# Shaping a nanobody against a putative pterin dehydratase

The target is a putative pterin-4-alpha-carbinolamine dehydratase from Betaproteobacteria. The nanobody's site spans a helix, the loop leading into it, and the end of the target chain.

Target sequence: MNPLLTQKCKPLEGGQPMGPSEIEAHLRQSDGWTLKDGAIEKTYTFRNYHETMAFVNALAWIAHAEDHHPDLLVKYSSCQVRFNTHSVGGISINDFICAAKADALLG

Starting nanobody: QVQLVESGGGLVQAEGSLRLSCLVSGDTFSDAFLGWYRQAPGKQREFVARILPAGTTKYADSVRGRFTISKDNSKKTLYLQMGSLQPEDTAVYYCRLVYGPIYWGQGTQVTVSS

On the target, F46 and R47 lie in the loop, and the helix presents H50, E51, A54, F55, N57, A58 and W61. A second helical stretch, A104 to L106, leads to the terminal G107. Below, target residues are always labelled as such, and all others are the nanobody's, numbered sequentially along its chain.

Every structure and outcome here comes from computational prediction and assessment of the interface, with nothing measured. Each mutant is built on and compared with the reference, the best design so far, which is initially the starting nanobody.

## The CDRs along the target's helix and loop

Problem: D31 in CDR1 hydrogen-bonds to target H50, while G100 in CDR3 grazes target N57, A58 and W61. What does D31N/G100E do?

Solution: The pair is computed to be unfavorable, and the reference stays. N31 keeps the hydrogen bond and E100 rests against target W61, so the contacts do not explain the decline. Losing aspartate's charge or glycine's flexibility could be responsible.

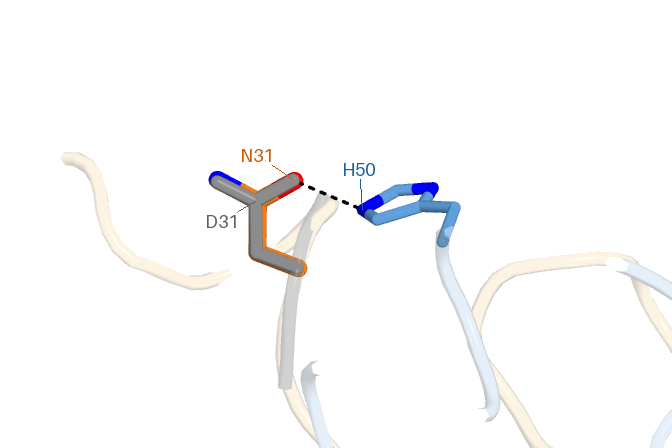
D31N beside target H50, with the old side chain gray, the new one orange and the target blue. Each close-up shows one of several predicted models, with close polar atoms joined by dashes; the description keeps to bonds found in a majority of the models.

Problem: In CDR2, G55 lightly brushes target R47 and E51, and T56 hydrogen-bonds to target R47. How does G55Q/T56V fare?

Solution: It is predicted to be severely damaging and is dropped. The mutant cannot be placed reliably on the target. Valine resembles threonine in shape but lacks its hydroxyl, and glutamine may strain a turn suited to glycine, so either could be at fault.

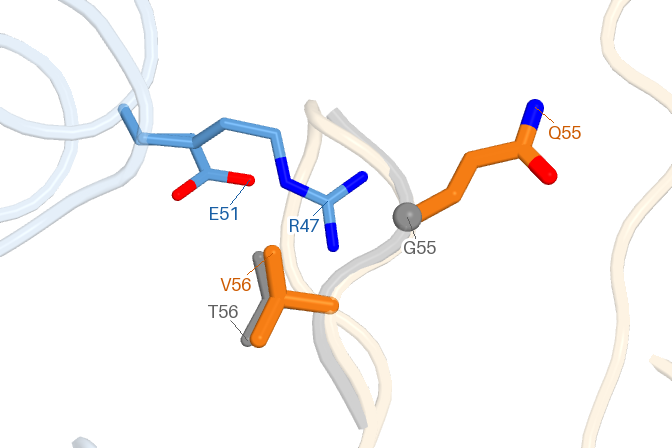
G55Q/T56V laid onto the reference pose, near target R47 and E51.

Problem: R50 in CDR2 lies against target L106 and hydrogen-bonds to its backbone. The nanobody's A54 nestles against target R47 and E51, bonding to both through its own backbone. What follows from R50K/A54V?

Solution: This mutant is computed to be highly unfavorable, and the reference stands. No dependable pose emerges. Lysine may fall short of arginine's hydrogen bond, and branched valine may crowd a close backbone approach.

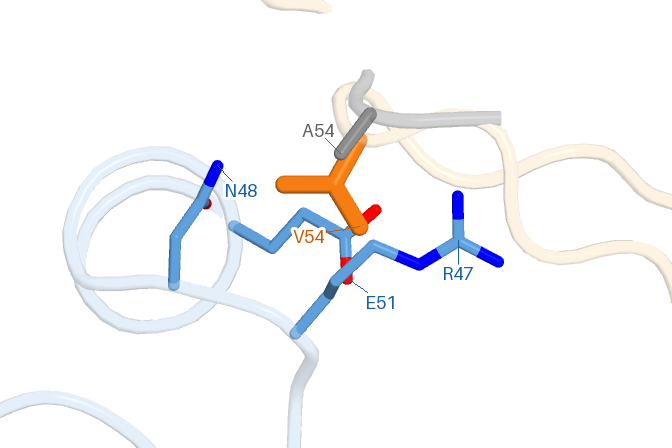
A54V superimposed on the reference pose, with target R47, N48 and E51.

Problem: D31H/A54E changes the aspartate bonded to target H50 and the alanine beside target R47 and E51. What is the effect?

Solution: The prediction is strongly damaging, so neither substitution is kept. The binding geometry is uncertain. Glutamate might seem a partner for target R47, but it also brings bulk and negative charge close to target E51. The histidine's share cannot be separated.

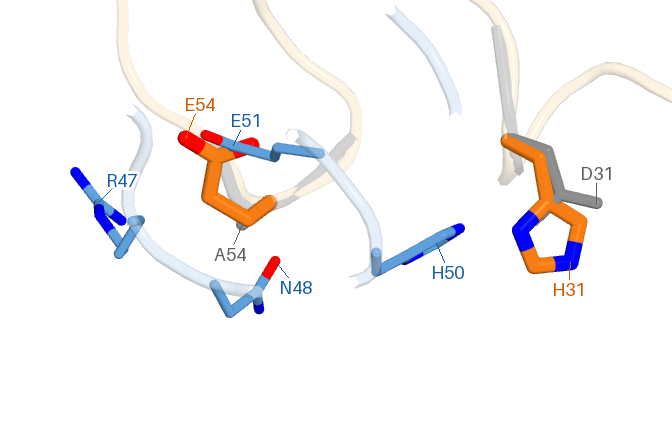
D31H/A54E laid onto the reference pose, among target R47, N48, H50 and E51.

Problem: In CDR1, S30 skims target H50, and F33 sits against target A54, F55 and L106. How does S30E/F33Y compare?

Solution: It is computed to be very unfavorable and is set aside. E30 remains peripheral, while Y33 keeps the ring's contacts and adds hydrogen bonds to the backbone of target E51 and F55. Those bonds may not repay the cost of burying a hydroxyl in a nonpolar patch, though the new charge at position 30 could also matter.

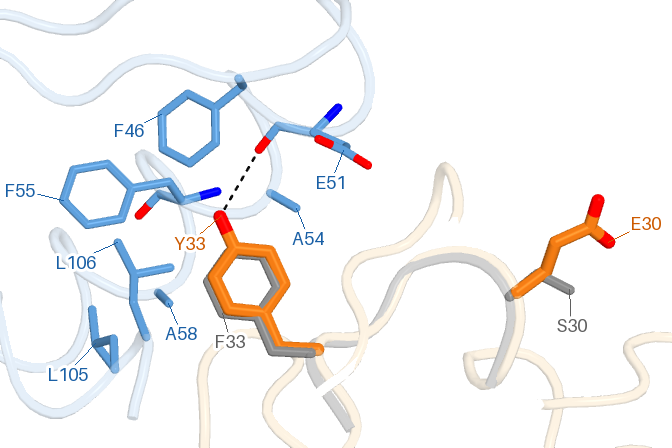
S30E/F33Y with target residues including E51, A54, F55 and L106.

## CDR3 and its neighbors, from target W61 to the chain's end

Problem: R96 in CDR3 hydrogen-bonds to the backbone of target A104 and L105. What happens with R96M?

Solution: This substitution alone is predicted to be severely damaging, and arginine stays. The mutant has no trustworthy pose. Carbonyls at the end of a helix lack their usual hydrogen-bond partners, and arginine probably satisfies them in a way methionine cannot.

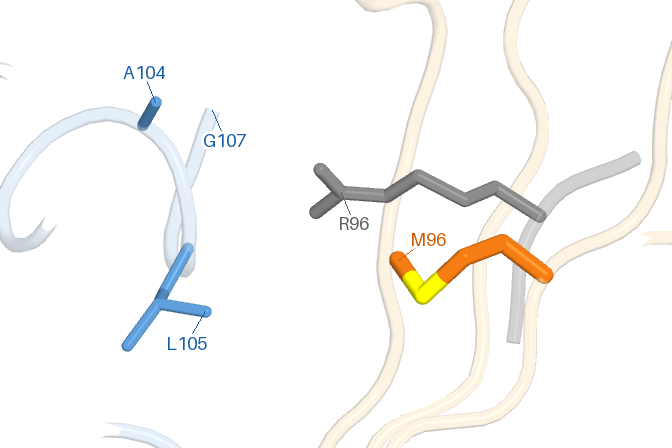
R96M near target A104, L105 and G107.

Problem: S30 has only glancing contact with target H50, and P101 in CDR3 leans on target W61. Where does S30N/P101E lead?

Solution: The pair is predicted to be advantageous and becomes the reference. N30 still only skims target H50, and E101 still meets target W61, so the contacts offer no clear reason. Glutamate's methylene groups may cover the ring while freeing the loop from proline's constraint, but neither substitution can be credited alone.

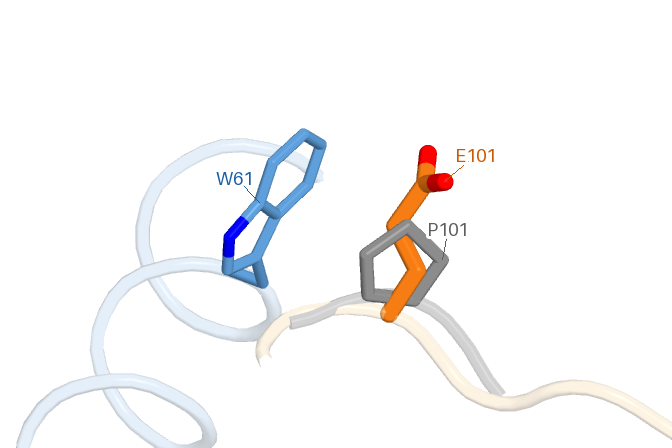
P101E beside target W61.

Problem: R50 both touches and hydrogen-bonds to target L106, whereas G100 hardly reaches target N57, A58 and W61. What comes of R50G/G100F?

Solution: The result is computed to be strongly unfavorable, leaving the reference unchanged. The complex cannot be modelled with confidence. Glycine removes the side chain that holds target L106, and phenylalanine may be too large beside the helix.

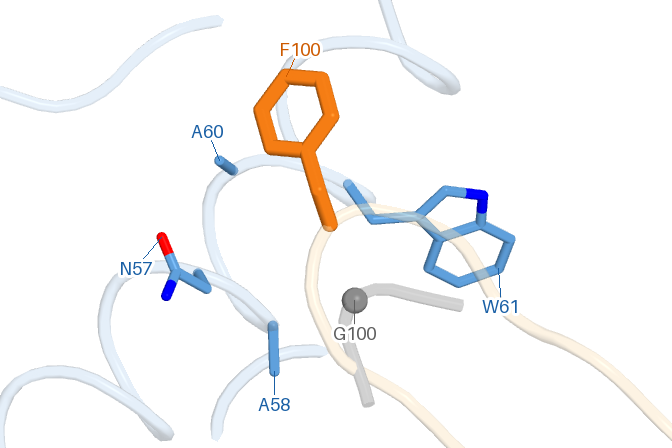
G100F with target N57, A58, A60 and W61.

## The polar rim and the nonpolar center

Problem: D31 now rests against target H50 as well as bonding to it, and T56 bonds to target R47. What does D31N/T56S bring?

Solution: Although conservative, the pair is predicted to be highly damaging and is discarded. N31 preserves both interactions, but S56 touches target R47 without the hydrogen bond. Threonine's methyl may help orient its hydroxyl. D31N also appears in an earlier unfavorable mutant, so the lost charge remains a suspect.

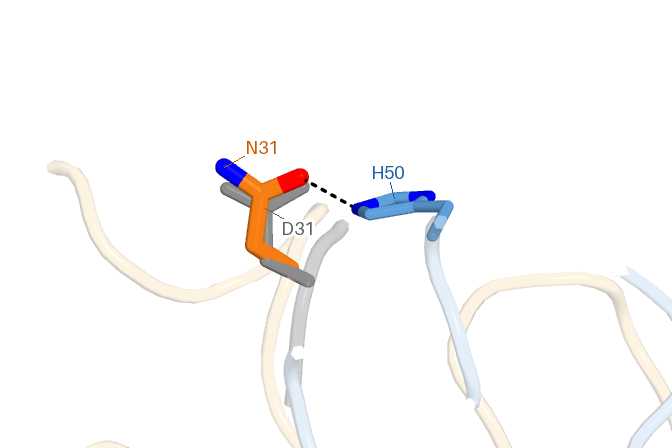
D31N next to target H50.

Problem: Y99 in CDR3 makes no consistent contact with the target. How does Y99H turn out?

Solution: It is computed to be favorable, and H99 joins the reference. The histidine just brushes target N57, too little to explain the gain. A smaller, more polar ring may suit the loop's conformation better.

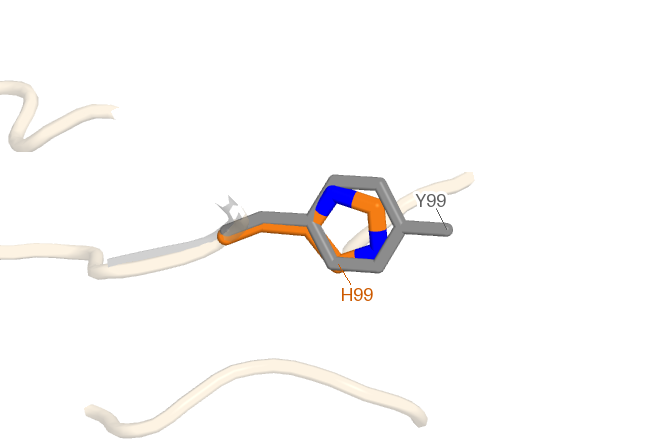
Y99H, with no target residue close enough to be drawn.

Problem: F33 covers target A54, F55 and L106. What is the consequence of F33K?

Solution: Lysine is predicted to be severely damaging and is not adopted. No reliable arrangement of the complex appears. The likely cost is placing a charged amine against a nonpolar surface that cannot make up for the water it loses.

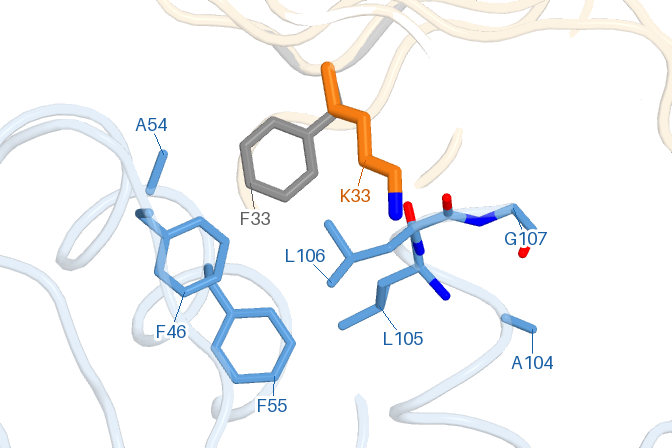
F33K overlaid on the reference pose, near target residues including A54, F55 and L106.

Problem: G100 sits at the fringe of target N57, A58 and W61. What does G100L do on its own?

Solution: The substitution is computed to be unfavorable, so glycine remains. L100 contacts target N57, and their backbones form a hydrogen bond. F33 gains contact with target A58 and L105, and L52 with target F46. However, D31 no longer rests on target H50, E101 leaves target W61, and R96 loses its bond to target A104. Leucine seems to shift the whole interface, trading established contacts for less useful ones.

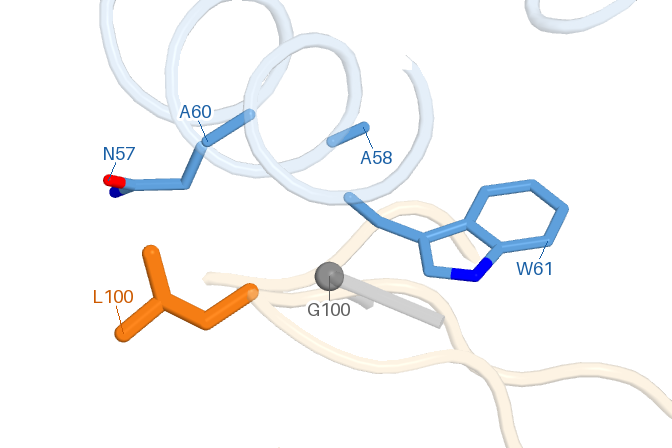
G100L alongside target N57, A58, A60 and W61.

## CDR2 at the target's tail and helix

Problem: R50 lies against target L106 and bonds to its backbone, while K58 bonds to the backbone of target G107. How does R50S/K58A fare?

Solution: This pair is predicted to be strongly damaging, and the reference holds. The mutant's placement is unresolved. Both replacements are probably too short to reach the target's tail, and both remove positive charge near its terminal carboxylate.

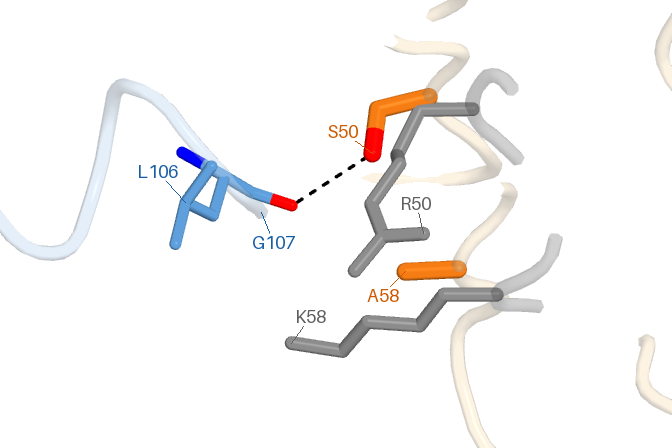
R50S/K58A with target L106 and G107.

Problem: F33 lies over target A54, F55 and L106, and L52 in CDR2 touches target E51. What results from F33N/L52I?

Solution: The mutant is computed to be very unfavorable and goes no further. It yields no convincing pose. Asparagine is probably too polar for the patch, while isoleucine branches nearer the backbone than leucine and could disturb CDR2.

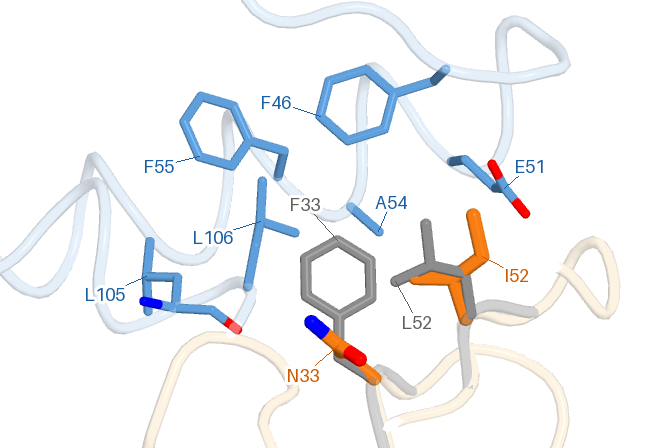
F33N/L52I laid onto the reference pose, with target residues including E51, A54, F55 and L106.

## Across the helix, from target W61 to target E51

Problem: E101 lies against target W61. What happens with E101W?

Solution: Tryptophan is predicted to be highly damaging, so glutamate is retained. W101 still meets target W61, but R50 loses its close packing with target L106. The large ring may tilt the nanobody, disturbing a distant part of the interface.

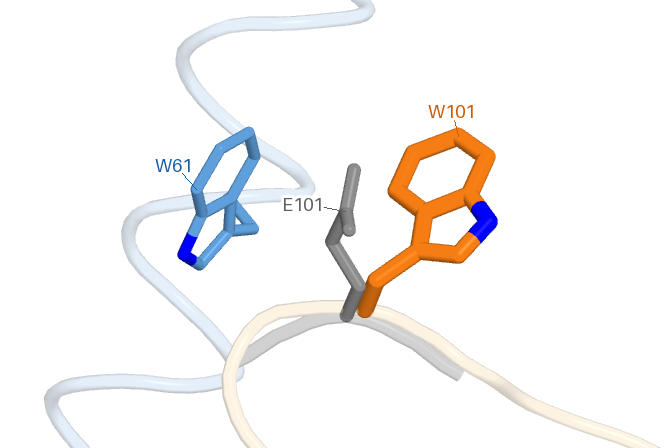
E101W beside target W61.

Problem: F33 contacts target A54, F55 and L106, and I102 in CDR3 grazes target L105. How does F33I/I102L compare?

Solution: The pair is predicted to be advantageous and becomes the reference. I33 keeps only the contact with target A54, and L102 still grazes target L105. CDR2 rearranges its contacts: L52 meets target F46, P53 meets target A54, and the T56 backbone bonds to target E51. Packing is lost between D31 and target H50, and between the nanobody's A54 and target R47. A smaller nonpolar residue at position 33 may let CDR2 settle closer to the helix, though L102 could contribute too.

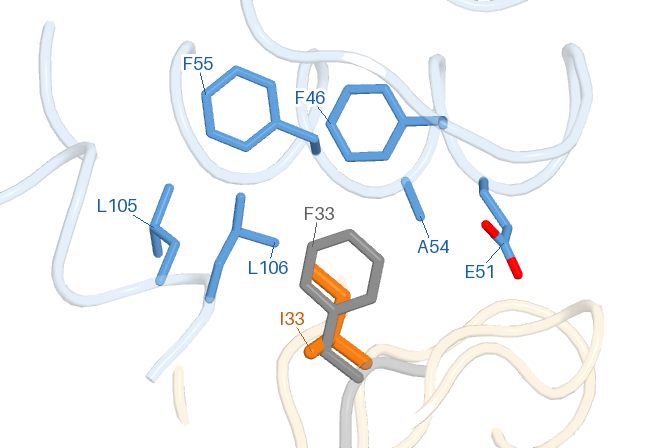
F33I among target F46, E51, A54, F55, L105 and L106.

Problem: T56 now hydrogen-bonds to target E51 through both backbone and side chain, and E101 rests on target W61. What does T56Y/E101M do?

Solution: It is computed to be strongly unfavorable, and the reference is kept. With no reliable pose, the cause is uncertain. Tyrosine probably cannot put its hydroxyl where threonine does, and methionine gives up a charge that may suit position 101.

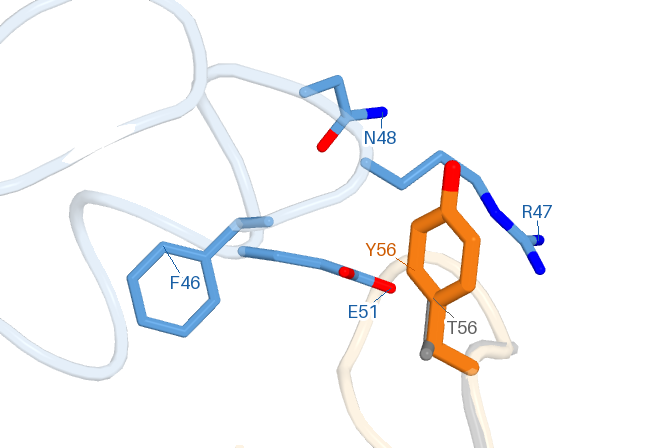
T56Y superimposed on the reference pose, near target F46, R47, N48 and E51.

## The whole interface

The best design carries S30N/F33I/Y99H/P101E/I102L. Together these substitutions are computed to be far more favorable than the start, and the interface is predicted with confidence.

Final nanobody: QVQLVESGGGLVQAEGSLRLSCLVSGDTFNDAILGWYRQAPGKQREFVARILPAGTTKYADSVRGRFTISKDNSKKTLYLQMGSLQPEDTAVYYCRLVHGELYWGQGTQVTVSS

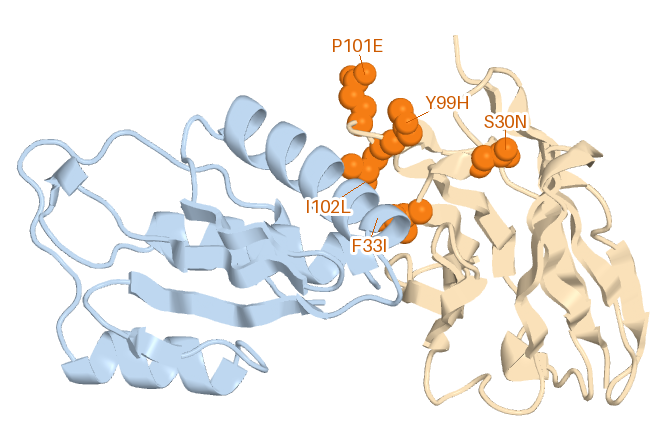
The final complex, with the target pale blue, the nanobody pale orange and the side chains that differ from the start as orange spheres.

At the target's tail, the predictions favor long, positively charged hydrogen-bond donors: R96 for the backbone of target A104 and L105, R50 for target L106, and K58 for target G107. Only R96 is tested alone, but every mutant that replaces R50 fares much worse. Framework residues Q44 and F47 touch target M1 and G107, respectively, and remain untested.

Around target R47 and E51, they favor a compact CDR2 that keeps L52, A54, G55 and T56, although this evidence comes from paired substitutions. Position 33 appears to need a nonpolar side chain against target A54, with isoleucine in the best design and tyrosine, lysine and asparagine found only in damaging mutants. At the rim, the preferred residues are D31 against target H50, histidine at 99, glycine at 100, and glutamate against target W61.

The predictions argue against shortening the basic side chains at the tail, putting polar groups on the nonpolar patch, and adding bulk to the CDR2 turn or positions 100 and 101. They favor a close overall fit that preserves the hydrogen bonds to the target's tail, even over alternatives that offer new local contacts.